# Editing a nanobody against Fe2+ transport system protein A

The target is Fe2+ transport system protein A from Rhodospirillales, possibly one domain of it.

Target sequence: MLVKGGQLLKVIEGTDVPTLASLKKGEQGYIREIGGDSTLKRKLLSMGIVKGVQVSVSHTAPLGDPRIYTLLGYDLSLRNDEAQTITVDLTKD

Starting nanobody, numbered sequentially along the chain: QVQLVESGGGLVQPGGSLRLSCAASGSTLIPNFMGWYRQAPGEQRESVASMNSAGIAFYADSVKGRFTISRDNAKNTVALQMNSLKPEDTAVYYCHAIIIDDDDGTFYWGQGTQVTVSS

Structure prediction before any mutation:
Amino acid sequence: MLVKGGQLLKVIEGTDVPTLASLKKGEQGYIREIGGDSTLKRKLLSMGIVKGVQVSVSHTAPLGDPRIYTLLGYDLSLRNDEAQTITVDLTKD
Amino acid sequence: QVQLVESGGGLVQPGGSLRLSCAASGSTLIPNFMGWYRQAPGEQRESVASMNSAGIAFYADSVKGRFTISRDNAKNTVALQMNSLKPEDTAVYYCHAIIIDDDDGTFYWGQGTQVTVSS
């Protein structure tokens, strides 16, 4: 489903490829690919969500959404529907 | 080809100071982020400090108040002034840069420079 402002979430949800949203508190990953529409992708890139960047989950809200992620020395709040468009590698290599 | 070159590492006594420098060459674009991470033997790599192109700085809690990051966007350089150094600051320090070109972003990092804090 590809729509400007009405995002197409690629078939990432429910696959074996982990996403940023699938990481648990204290877990970390390395950005692999950014899905979603061009507006979301551009926003995420500007915040440092770029292939190879290390990101960890610092804590979660009481309702589990949004979650706080740490990258590049700062904390970034992402909603789960944003974070699930971002695939991660669990190892650097 | 983009290359990052670090300099300024060395051996200092506890309480001393060092200034690291890094230049990003091979790109006409101003990096959207430049910064430093470090890795001590047997430990995970950790972010130390970064600065976006607007000059907003971010620091790890362990270095706040002691380290200062600065950039010169005209030269695509970043520096890290490290004051009040402690033995636990001993690590290889790696410069990094994030360059965004339209809808594409690339993460670059250097070969590292050794910082040793020991009496």

Every structure and binding outcome here is computed, not measured.

## 1. Candidate F33->L

What happens when the binder's F33, in CDR1, becomes leucine?

Prediction: A large loss. The baseline's phenylalanine rests against target M47, G48 and L72, whereas the leucine version cannot be placed reliably on the target. Both side chains are hydrophobic, so this patch probably needs the ring's breadth and flatness.

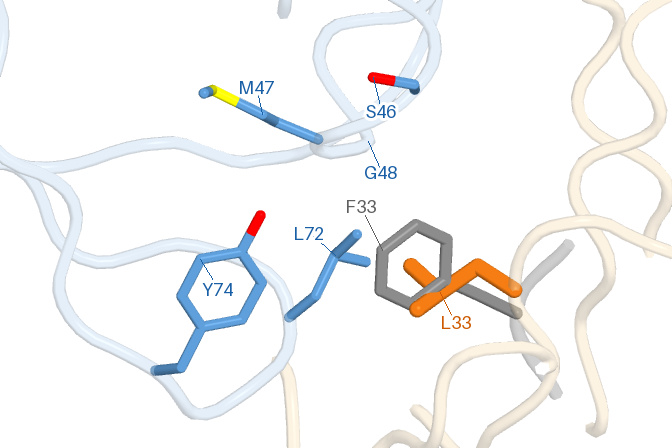
F33->L near target M47, G48 and L72, with the old side chain gray, the new one orange and target residues blue. Only one of the repeated predictions is pictured each time, with dashes for its possible hydrogen bonds; the text counts only contacts that most of the models share.

## 2. Candidate F33->Y

What does tyrosine do at the same position?

Prediction: The modelled interaction gets weaker. Y33 still meets target G48 and L72 and forms a hydrogen bond to the backbone of S46, but loses M47. The new bond may not repay the lost contact and the cost of stripping water from the hydroxyl.

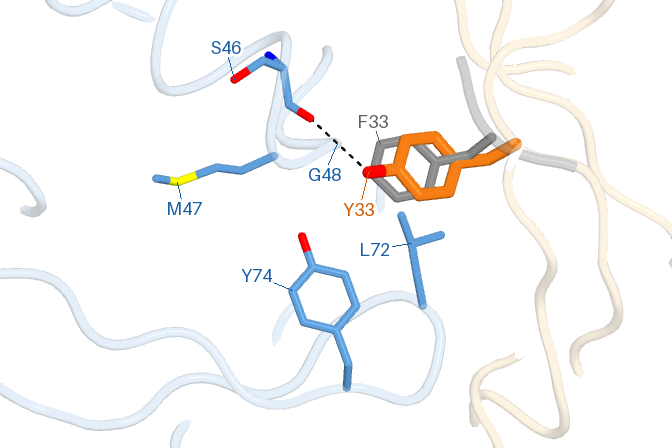
F33->Y near target S46, M47, G48 and L72.

## 3. Candidate G105->D

How does the binder fare with aspartate in place of G105, in CDR3?

Prediction: It is a poorer predicted binder. Glycine only grazes target L45 and V50. Aspartate finds no lasting partner, and the binder docks differently. The loop may depend on glycine's small size or backbone freedom.

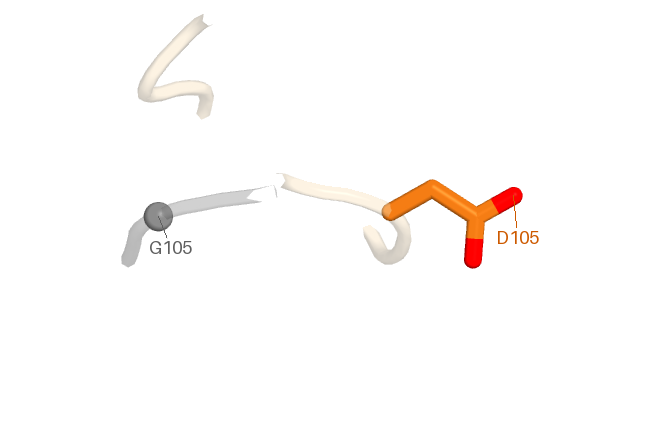
G105->D, with the old binder laid onto the new pose and no target residue close enough to draw.

## 4. Candidate I98->V with G105->I

What if CDR3 gives up a methyl group at 98 and takes on a branched side chain at 105?

Prediction: A large loss follows. In the baseline, binder I98 lies against target V50, V53 and L72, while G105 skims L45 and V50. The candidate has no dependable docking arrangement. Crowding at 105 is plausible, but this pair cannot separate the edits.

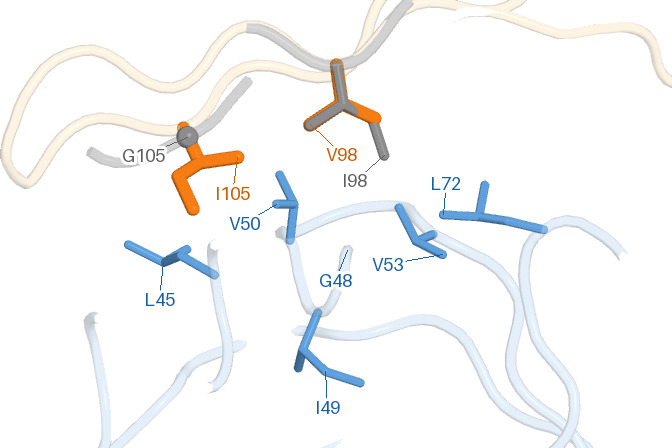
I98->V and G105->I, laid onto the earlier pose, near target L45, V50, V53 and L72.

## 5. Candidate F107->Y

What comes of adding a hydroxyl to the binder's F107, in CDR3?

Prediction: A gain, and this candidate becomes the baseline. Like phenylalanine, Y107 covers G52 and V53 on a target strand. Elsewhere, binder F33 picks up target Y74, and binder I98 trades target V53 for G48, while binder S47 and S50 lose their close packing with target L72. No hydrogen bond appears for the hydroxyl, so the benefit may come from this resettling.

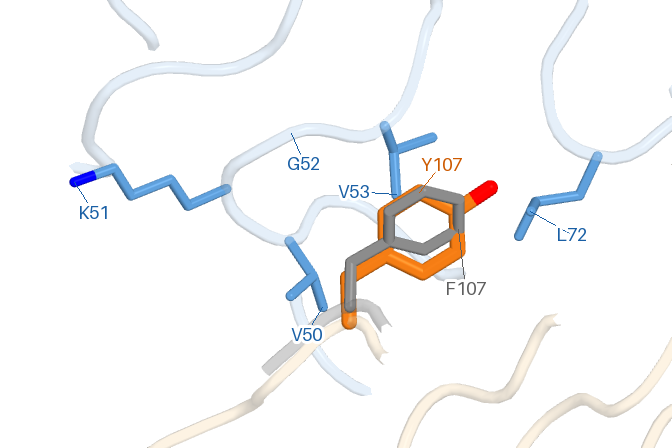
F107->Y near target G52, V53 and L72.

## 6. Candidate G105->L with Y107->K

How does CDR3 respond to leucine at 105 and lysine at 107?

Prediction: The modelled interaction gets much weaker. No trustworthy complex emerges. A flexible, charged chain replaces the ring over target G52 and V53, and bulk replaces the glycine near L45 and V50. Either edit could be responsible.

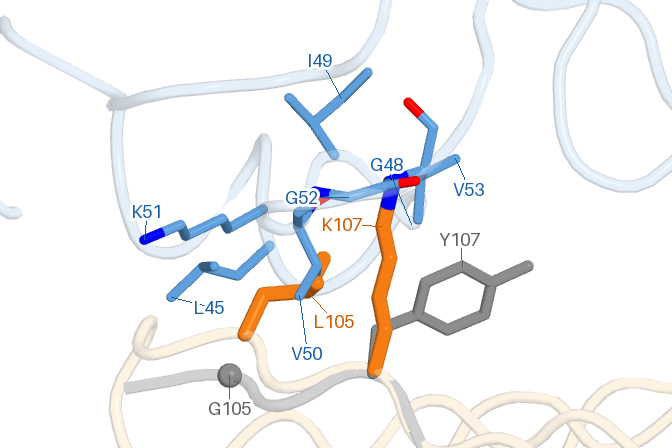
G105->L and Y107->K, laid onto the earlier pose, near target L45, V50, G52 and V53.

## 7. Candidate F58->I with Y107->W

What about isoleucine at 58, in CDR2, together with tryptophan at 107?

Prediction: This is a far poorer predicted binder. In the baseline, binder F58 touches target Y74, and binder Y107 touches target G52 and V53. With one ring removed and the other enlarged, the binder's position becomes uncertain. The pair alone cannot show which edit matters more.

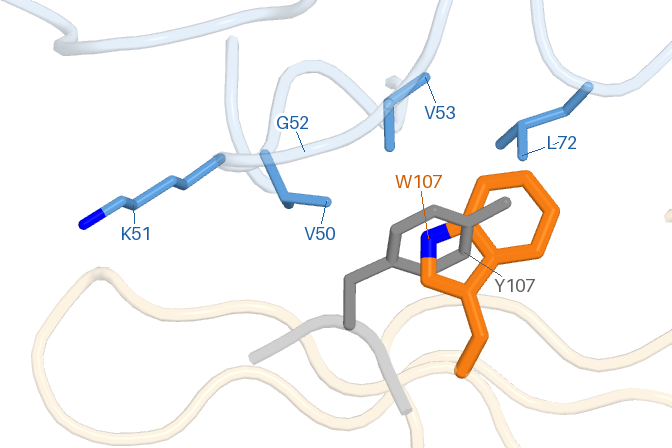
Y107->W near target G52, V53 and L72.

## 8. Candidate F58->I

What does F58->I do by itself?

Prediction: A loss, though a milder one than with the pair. I58 still reaches target Y74, but binder D103 loses a backbone hydrogen bond to target K41. A ring probably suits Y74 better than a branched chain does. The comparison also suggests that W107 adds to the damage in candidate 7.

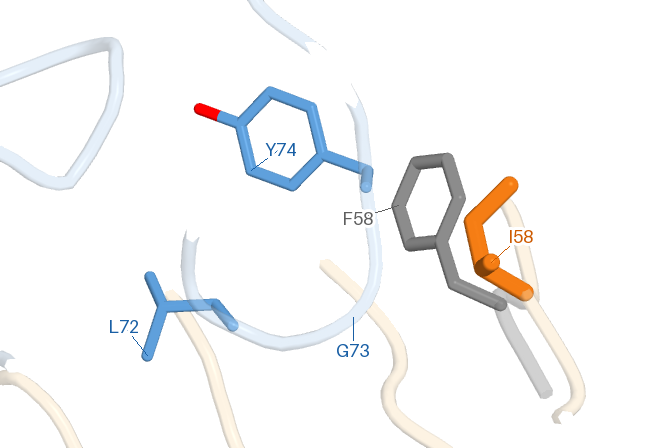
F58->I near target L72, G73 and Y74.

## 9. Candidate G105->Y with T106->F

What happens with neighbouring aromatic rings at 105 and 106 in CDR3?

Prediction: The loss is large. Binder G105 and T106 only brush the target around V50, and with both enlarged, no convincing docked structure forms. Light contact need not mean spare room. Every replacement of G105 so far accompanies a loss, although only aspartate is tested alone.

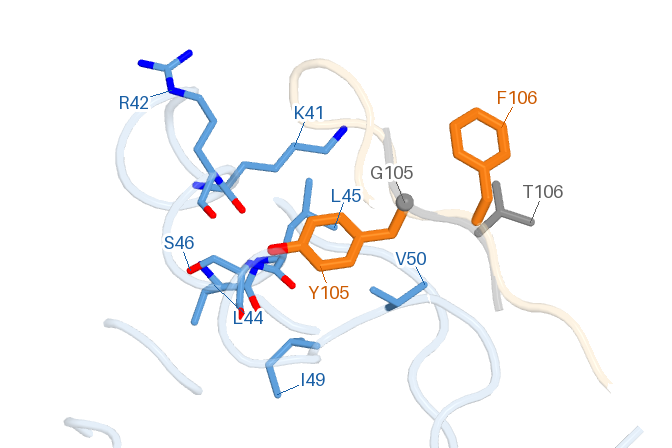
G105->Y and T106->F, laid onto the earlier pose, near target L45, I49 and V50.

## 10. Candidate I100->V with D103->E

What if CDR3 carries a shorter side chain at 100 and a longer acid at 103?

Prediction: The modelled interaction gets stronger, and both edits join the baseline. V100 keeps isoleucine's contact with target L45. D103 has a salt bridge to target R42 and a backbone hydrogen bond to K41. E103 retains the bridge and gives up that bond, but lies along S38, K41 and R42 of the helix and hydrogen-bonds to S38. Binder D102 also gains a salt bridge to target R42. Glutamate's reach plausibly suits this basic patch, though neither edit is tested alone.

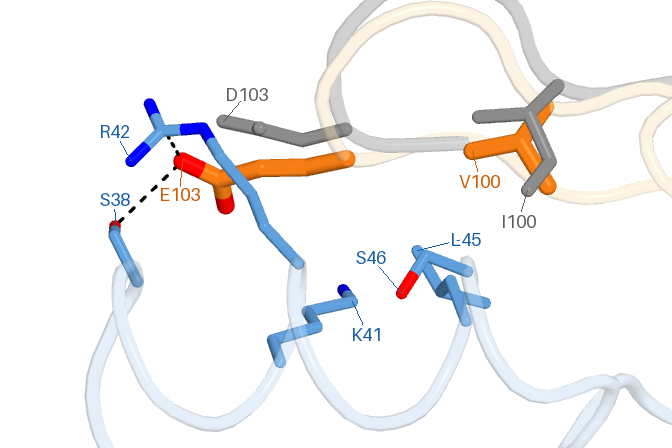
I100->V and D103->E near target S38, K41, R42 and L45.

## 11. Candidate F33->Y

How does tyrosine at 33 fare on this baseline?

Prediction: It again makes a poorer predicted binder. Y33 keeps phenylalanine's contacts with target M47, G48, L72 and Y74 and adds a hydrogen bond to Y74, so the contacts do not explain the loss. Since M47 is retained here, the cost of burying a hydroxyl better fits both tyrosine candidates.

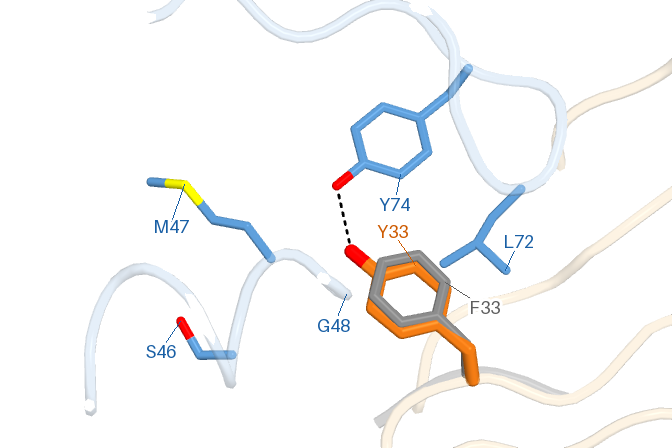
F33->Y near target M47, G48, L72 and Y74.

## 12. Candidate F58->W

What does a larger ring do at the binder's position 58?

Prediction: The modelled interaction is essentially unchanged, and the baseline keeps F58. Tryptophan leans on target Y74 just as phenylalanine does. Taken with the isoleucine result, this suggests that aromatic character matters more than added size.

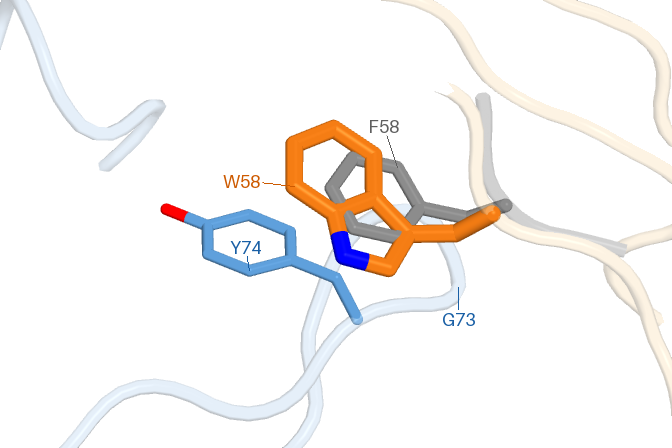
F58->W near target G73 and Y74.

## 13. Candidate D102->Y with T106->N

What follows from tyrosine at 102 and asparagine at 106, both in CDR3?

Prediction: No clear gain or loss, so neither edit is kept. Y102 swaps the salt bridge to target R42 for side-chain packing against it, and N106, like threonine, only grazes target V50. An aromatic ring can sit well against arginine, which may offset the lost charge pairing.

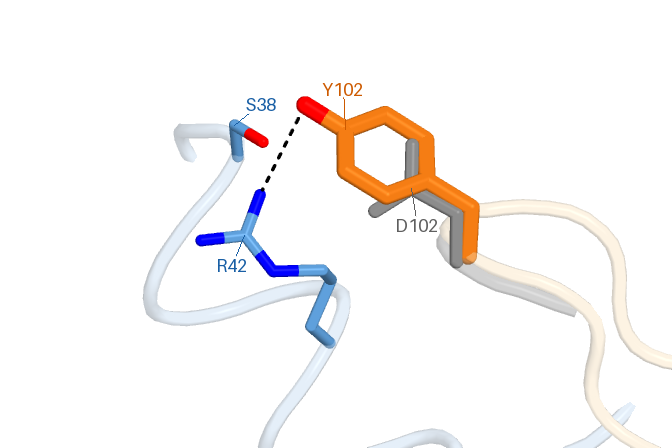
D102->Y near target S38 and R42.

## 14. Candidate Y107->D

How does the binder do with aspartate at 107?

Prediction: The modelled interaction gets far weaker. In the current baseline, Y107 fits against target G52, V53 and L72. D107 makes only glancing contact with target V50 through V53, forming no salt bridge to K51. A short, charged group seems ill suited to this mostly nonpolar surface.

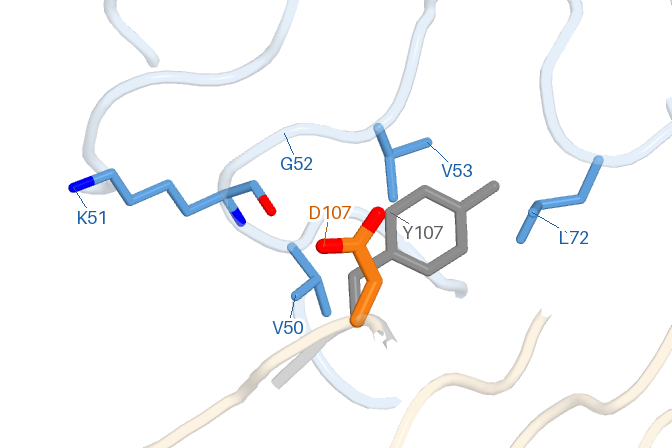
Y107->D near target V50, K51, G52, V53 and L72.

## 15. Candidate E103->W

What if tryptophan replaces the binder's E103?

Prediction: A large loss. The salt bridge to target R42 and the hydrogen bond to S38 vanish, and W103 merely skims K41 and L45. Binder D102 gains a backbone hydrogen bond to target R42, which evidently does not compensate. Position 103 appears to need an acid more than bulk.

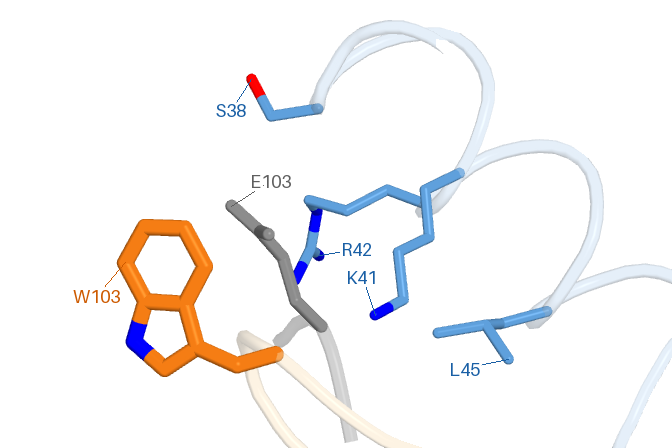
E103->W near target S38, K41, R42 and L45.

## 16. Candidate I98->V

What does valine at the binder's position 98 do on its own?

Prediction: This is a better predicted binder, and it becomes the baseline. V98 keeps isoleucine's contacts with target V50 and L72 and drops G48. The contacts offer no clear reason for the gain, though a smaller side chain may seat more easily. The result points to G105->I as the likelier problem in candidate 4, although the baseline there differs.

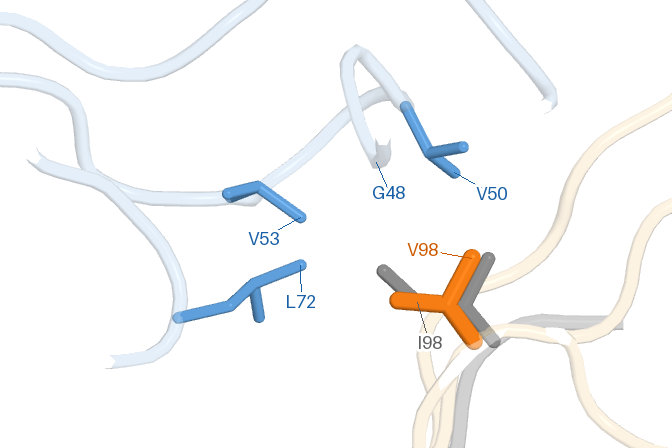
I98->V near target G48, V50, V53 and L72.

## What this target wants

Candidate 16 is the best design overall, carrying I98->V, I100->V, D103->E and F107->Y. It is a far better predicted binder than the starting nanobody, and its interface is modelled with confidence.

Final sequence: QVQLVESGGGLVQPGGSLRLSCAASGSTLIPNFMGWYRQAPGEQRESVASMNSAGIAFYADSVKGRFTISRDNAKNTVALQMNSLKPEDTAVYYCHAVIVDDEDGTYYWGQGTQVTVSS

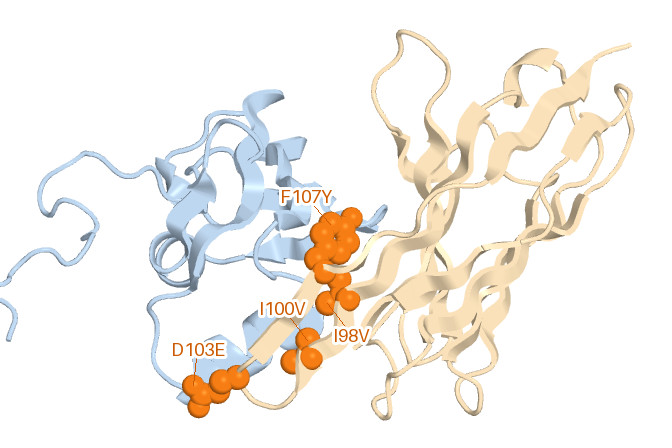
The final complex, with the target pale blue, the binder pale orange and side chains that differ from the start as orange spheres.

The predictions favor aromatic rings on the target's loops and strands: binder F33 against target M47, G48, L72 and Y74, binder F58 or W58 against target Y74, and binder Y107 over target G52, V53 and L72. Compact hydrophobic side chains fit alongside, with binder V98 on target V50 and L72, and binder V100 on target L45. Binder S50 keeps its hydrogen bond to the backbone of target L72.

At the target's helix, the predictions favor an acid at binder 103, with glutamate reaching S38, K41 and R42. Binder D102 also pairs with target R42 but appears more replaceable.

They argue against leucine or tyrosine at binder 33, isoleucine at 58, tryptophan at 103 and aspartate at 107. With less certainty, because the evidence comes mostly from paired edits, they also disfavor lysine or tryptophan at 107 and replacing the glycine at 105.